Engineer: A lysine on a strand of the target, hemagglutinin, lies against the first helix of a 92-residue minibinder.

The target sequence is MYQFFELEFGKSLKKKSAKTKIQYDGQSIYKVANKTDNPHLKKGDGYYLDALHGDHIEVINKRGNVKAVLNLDGTLNEKKTEEALKQGRKVKGWK

The starting binder is DDDDDDDEETFLIYILIRIRRLKRKKFKSIAKFIKEVKSTFSQVKNRYGKAIKKSKSVMKAIEELEKAADSGDEKLIKKALKKLEKIVKKLI

Folding the sequences together gives this model.
Amino acid sequence: MYQFFELEFGKSLKKKSAKTKIQYDGQSIYKVANKTDNPHLKKGDGYYLDALHGDHIEVINKRGNVKAVLNLDGTLNEKKTEEALKQGRKVKGWK
Amino acid sequence: DDDDDDDEETFLIYILIRIRRLKRKKFKSIAKFIKEVKSTFSQVKNRYGKAIKKSKSVMKAIEELEKAADSGDEKLIKKALKKLEKIVKKLI
């Protein structure tokens, strides 16, 4: 997580985020607390760093459903997003 | 909670990804293009039919695309794809 928040996208996103007590696969979930310029990161969304490789973030909506997977530069990772949507990946206990 | 699994945002992103894949893929013939368009949106409707029915603009745009595919007119199909993509992007 520290390395992501040192990147240009990660720095900007962290400023608009609040760390929560909720985790997924040992990764802390951050809540988007303020409006962003990324169409996939809206106020009230959550995100966490991938636990396996740390090379993308997963974005969850208010219901805890993964709605988008973003590369560390904030661009949509279409392949991983499609995989998450097909699996119906959901973080329980998010709200 | 099964009723909550069809998220209004996720179907829009899925449609966008599938359209962009169609736009990038090279097809050996118009017939193969039409077949892939029909197959793609059959899969989309199978997965997200509930969410699509709740969004009349998306539902109508998909219906227009299917009619264009049935016509066999590549230009009409591409126009309908572009229209659907624009609607989806606006709703995301």

How do they meet?

Analyst: All structures and outcomes here are computed predictions, not measurements. That lysine, K67, forms a salt bridge with binder E9 and touches binder T10 and I13. Binder Y14 and I17 rest on the target helix spanning E78 to K86, whose glutamates pair with binder arginines.

Engineer: With T10M in the binder, is the complex more or less stable?

Analyst: Far more stable, by prediction. Methionine keeps threonine's contacts with target K67 and L85 and also reaches N65, so a longer, flexible chain may fill this spot better. Binder E9 gains a salt bridge to target K42. This variant becomes the reference, which later replacements build on and are compared with.

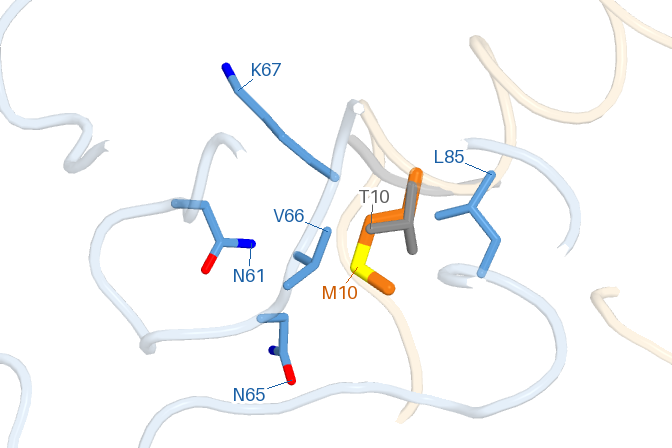
T10M near target N65, K67 and L85, with the old side chain gray, the new one orange and target residues blue. Here and below, any dashes link polar atoms that lie close in one sampled model; the text counts only contacts that most of the models share.

Engineer: Is binding lower or higher after E9P and R24A?

Analyst: Predicted binding is far lower, with no reliable pose. Neither new residue can form the old salt bridges, from E9 to target K42 and K67 and from R24 to target E78. Proline may also disrupt the helix, but the effects cannot be separated.

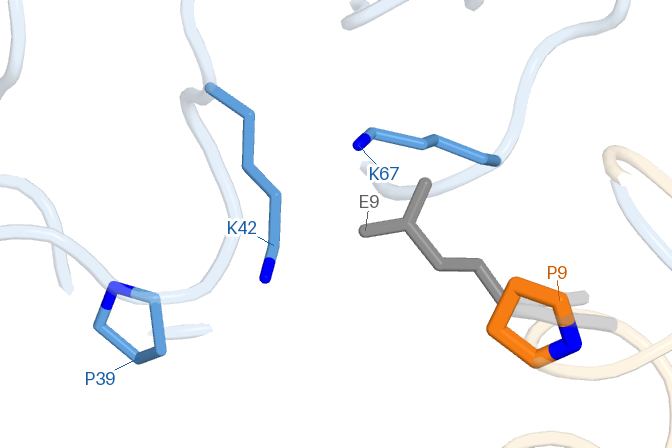
E9P beside target K42 and K67.

Engineer: Would a variant with R18E and I92V be preferred over the reference?

Analyst: No, the reference is predicted to bind far better. R18 only grazes target E82, and glutamate there brings like charges together. At the binder's end, I92 has a backbone hydrogen bond to target K42, whereas valine merely brushes target H40. Either change could be costly.

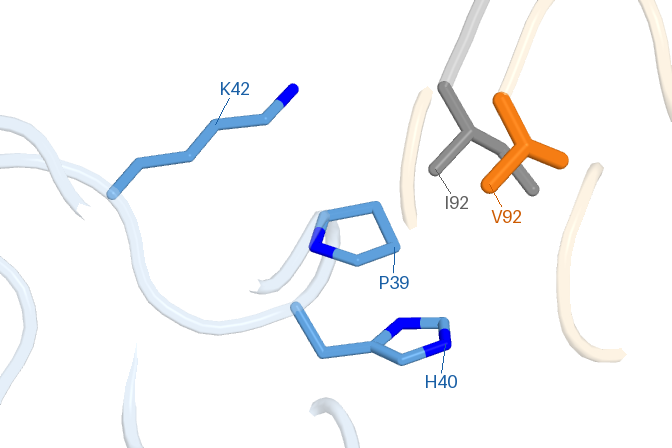
I92V beside target P39, H40 and K42.

Engineer: Would binding suffer with R47H?

Analyst: No, it is expected to hold steady, and the reference stays. On the binder's second helix, histidine still lies against target K86 but lacks arginine's hydrogen bond to its backbone, suggesting that bond is dispensable.

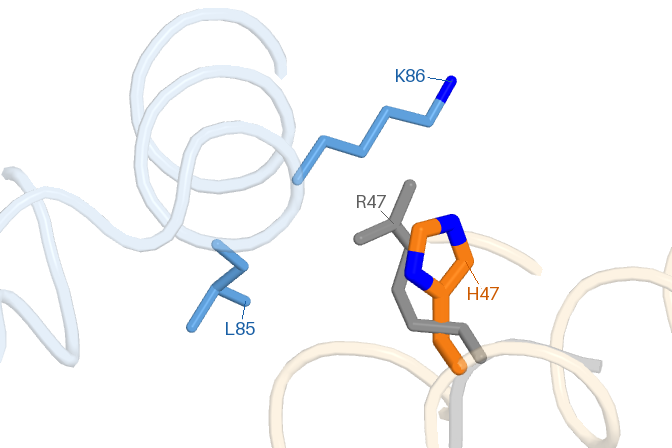
R47H near target L85 and K86.

Engineer: How does E9D change affinity?

Analyst: Predicted affinity is about the same, so E9 stays. The shorter aspartate keeps the salt bridge to target K67 and loses the one to K42, which appears to matter little.

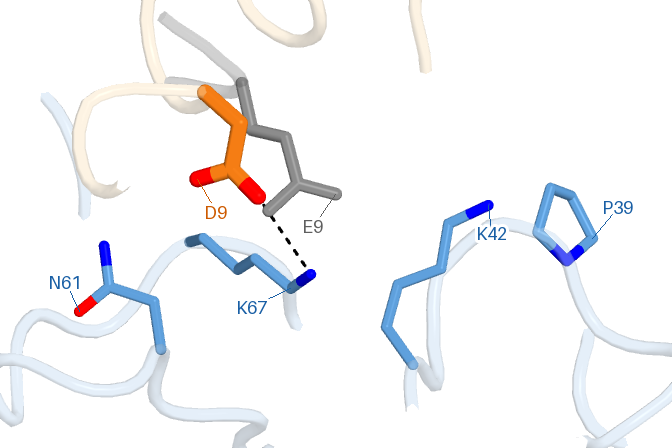
E9D with target K42 and K67.

Engineer: Will M10Y let the binder engage more strongly?

Analyst: No, far less strongly in the prediction, and no dependable pose emerges. A rigid ring may not fit where methionine settles among target N65, K67 and L85.

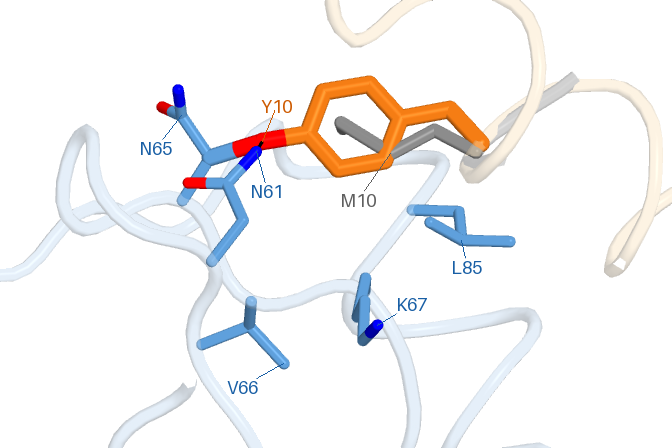
M10Y with target N65, K67 and L85.

Engineer: Do I17A and R24K make the complex more or less stable?

Analyst: More stable, as modelled, and both enter the reference. Alanine keeps isoleucine's contact with target E78 but gives up L76 and T81, while lysine preserves the salt bridge to E78. Binder R18 gains a bridge to target E82 as binder R20 loses its own to E78. The smaller residue may let the helix settle differently, though neither replacement is tested alone.

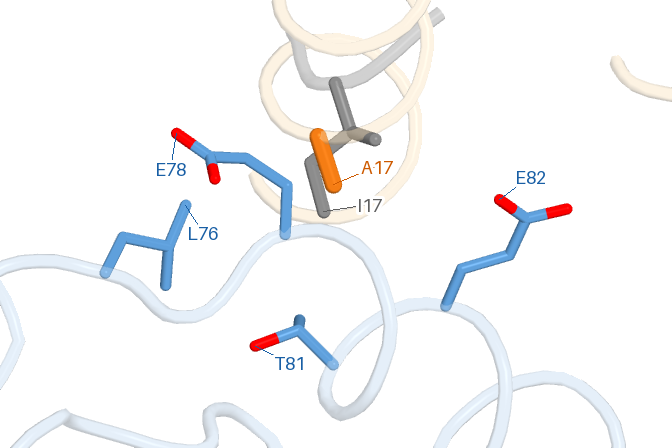
I17A facing target L76, E78 and T81.

Engineer: Is binding lower or higher after I13V and A17I?

Analyst: Lower, by prediction. I13 rests on target H40 and K67, which valine only skims. Isoleucine at 17 regains target L76 and T81, so those extra contacts do not ensure a better design.

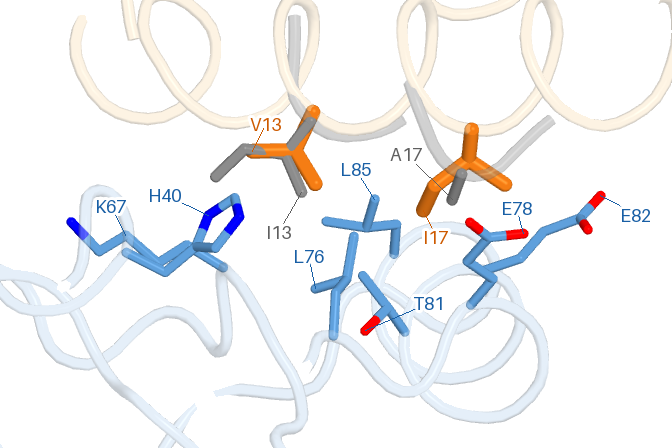
I13V and A17I with target H40, K67, L76 and T81.

Engineer: Would D4S with I13M be preferred?

Analyst: No, computed binding strongly favors the reference. Methionine keeps target H40 but trades K67 for L76, and serine loses a faint contact with target R63. Poorer packing on K67 is a plausible cause, though not an isolated one.

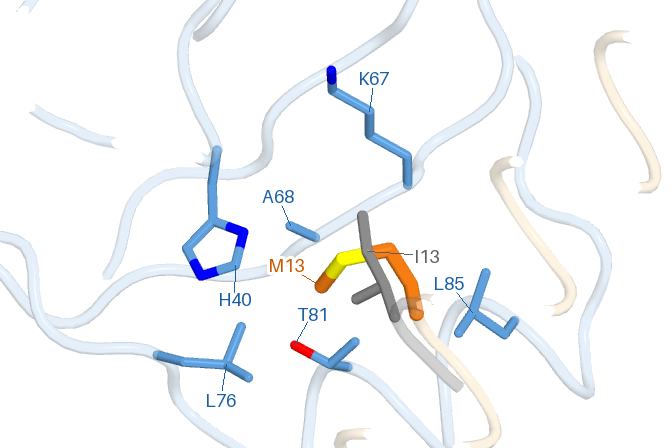
I13M among target H40, K67 and L76.

Engineer: Would binding suffer with Y14F?

Analyst: Yes, it is predicted to suffer. Phenylalanine keeps tyrosine's contacts with target L85 and K86 and adds E82. The hydroxyl seems useful, but the contacts do not show why.

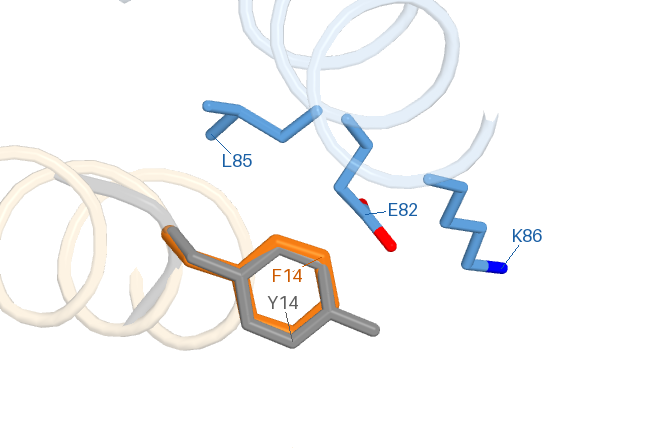
Y14F against target E82, L85 and K86.

Engineer: How do I13W and Y14Q change affinity?

Analyst: They lower predicted affinity sharply, leaving no trustworthy pose. Tryptophan may crowd target H40 and K67, while glutamine removes the ring that covers target L85 and K86.

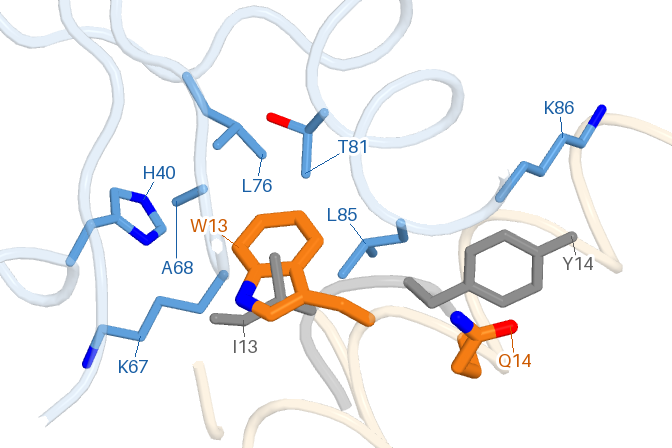
I13W and Y14Q with target H40, K67, L85 and K86.

Engineer: Will D3M and R47V make the binder engage more strongly?

Analyst: No, far less strongly as modelled, and its placement becomes uncertain. Methionine cannot reproduce D3's salt bridge to target R63. Valine lacks the side chain with which R47 hydrogen bonds to the backbone of target L85 and K86, and it suits helices less well. Either could contribute.

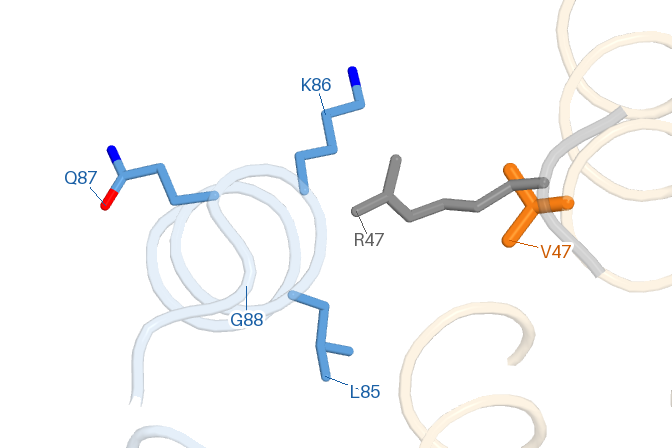
R47V, with the variant laid onto the earlier design's pose, near target L85 and K86.

Engineer: With Q43D, is the complex more or less stable?

Analyst: More stable, by prediction, so D43 joins the reference. Both residues only graze target K86 from the second helix, and binder R47 loses its hydrogen bond to that lysine's backbone. Attraction between aspartate and lysine may help, but direct contacts do not explain the gain.

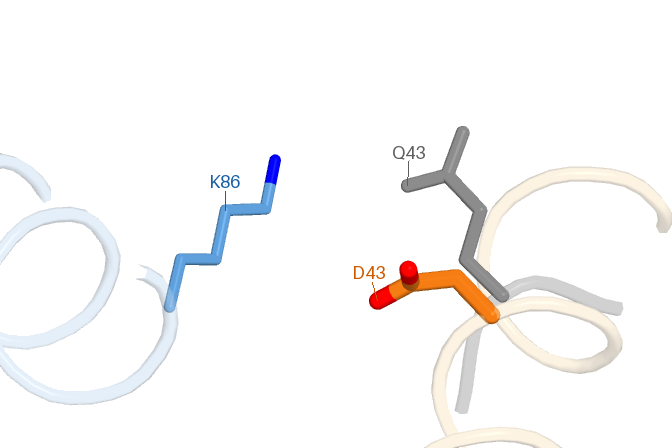
Q43D near target K86.

Engineer: Is binding lower or higher after D3E and K35A?

Analyst: Neither; predicted binding is essentially the same, and the reference stands. D3 has no stable contact in this reference, and glutamate reaches target R63 for a salt bridge without evident net benefit. Binder position 35 stays off the interface.

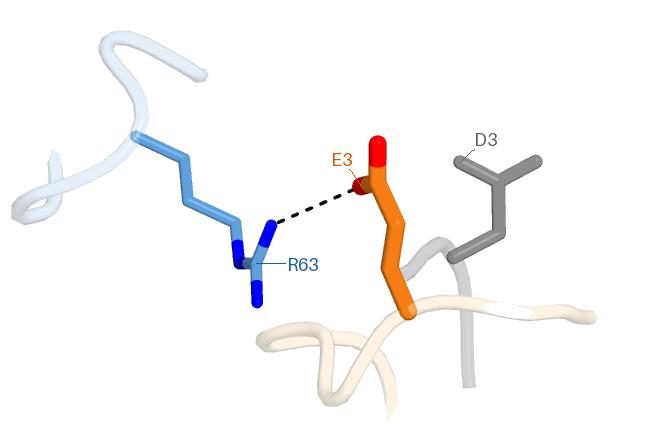
D3E near target R63, with the old binder laid onto the new pose.

Engineer: Would D2F with K24M be preferred?

Analyst: No, neither design is predicted to bind better, so the reference remains. D2's salt bridge to target R63 and K24's to target E78 both disappear, although methionine still touches E78. These outlying charge pairs may contribute little.

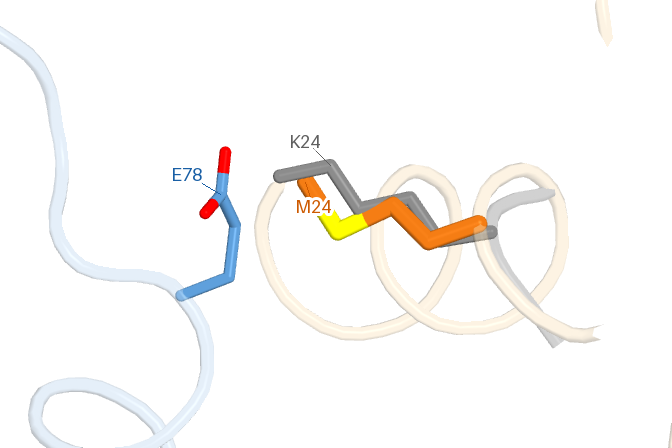
K24M beside target E78.

Engineer: Would binding suffer with A17I and I92V?

Analyst: Yes, severely, by prediction. Isoleucine at 17 adds contact with target L76, but binder L16 loses its own there, and binder R18 loses target E82. Valine gives up I92's packing on target P39 and H40 and its backbone bond to K42. Both replacements appear in earlier losing variants, but never alone.

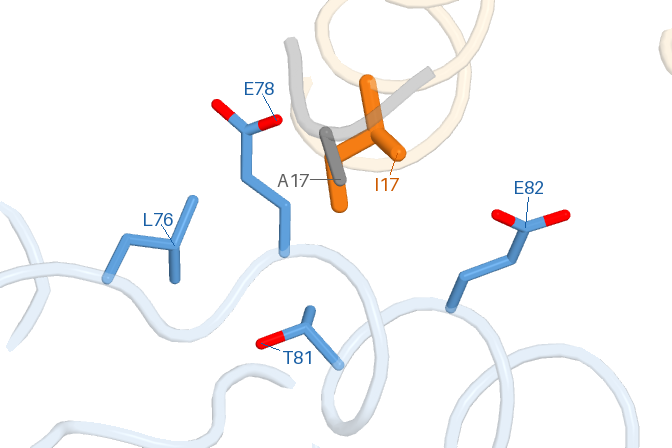
A17I facing target L76, E78, T81 and E82.

Engineer: How do D7A and E8M change affinity?

Analyst: They raise predicted affinity, and both are kept. Neither position holds a lasting target contact before or after, while packing on target R63 shifts from binder D6 to D3. Removing crowded negative charges may steady the helix, but the contacts leave the gain unexplained.

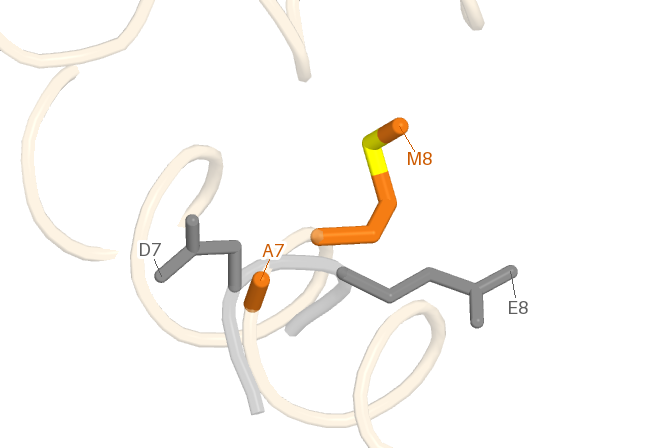
D7A and E8M, with no target residue close enough to be drawn.

Engineer: Which design is best overall?

Analyst: This last variant, carrying D7A, E8M, T10M, I17A, R24K and Q43D, is predicted to bind far better than the start.

Its sequence is DDDDDDAMEMFLIYILARIRRLKKKKFKSIAKFIKEVKSTFSDVKNRYGKAIKKSKSVMKAIEELEKAADSGDEKLIKKALKKLEKIVKKLI

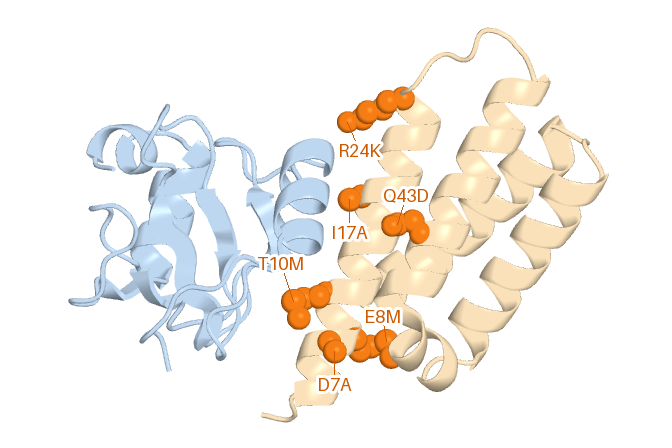
The final complex, with the target pale blue, the binder pale orange and side chains that differ from the start as orange spheres.

Engineer: What does this target want from a binder?

Analyst: The predictions favor a helix with closely fitted side chains: flexible methionine at 10 against target K67 and L85, isoleucine at 13 against target H40 and K67, and tyrosine at 14 over target L85 and K86. They also lean toward small alanine at 17 and isoleucine at 92, although the evidence for 13, 17 and 92 comes from paired replacements.

Around that core, the favored design has an acid at 9 for target K67, aspartate at 43 and arginine at 47 near target K86, and basic residues facing target E78 and E82. It does better with alanine and methionine than with acids at 7 and 8. The predictions argue against tyrosine at 10 and phenylalanine at 14 and, less certainly, against proline at 9, resizing 13, an acid at 18, and valine at 47 or 92.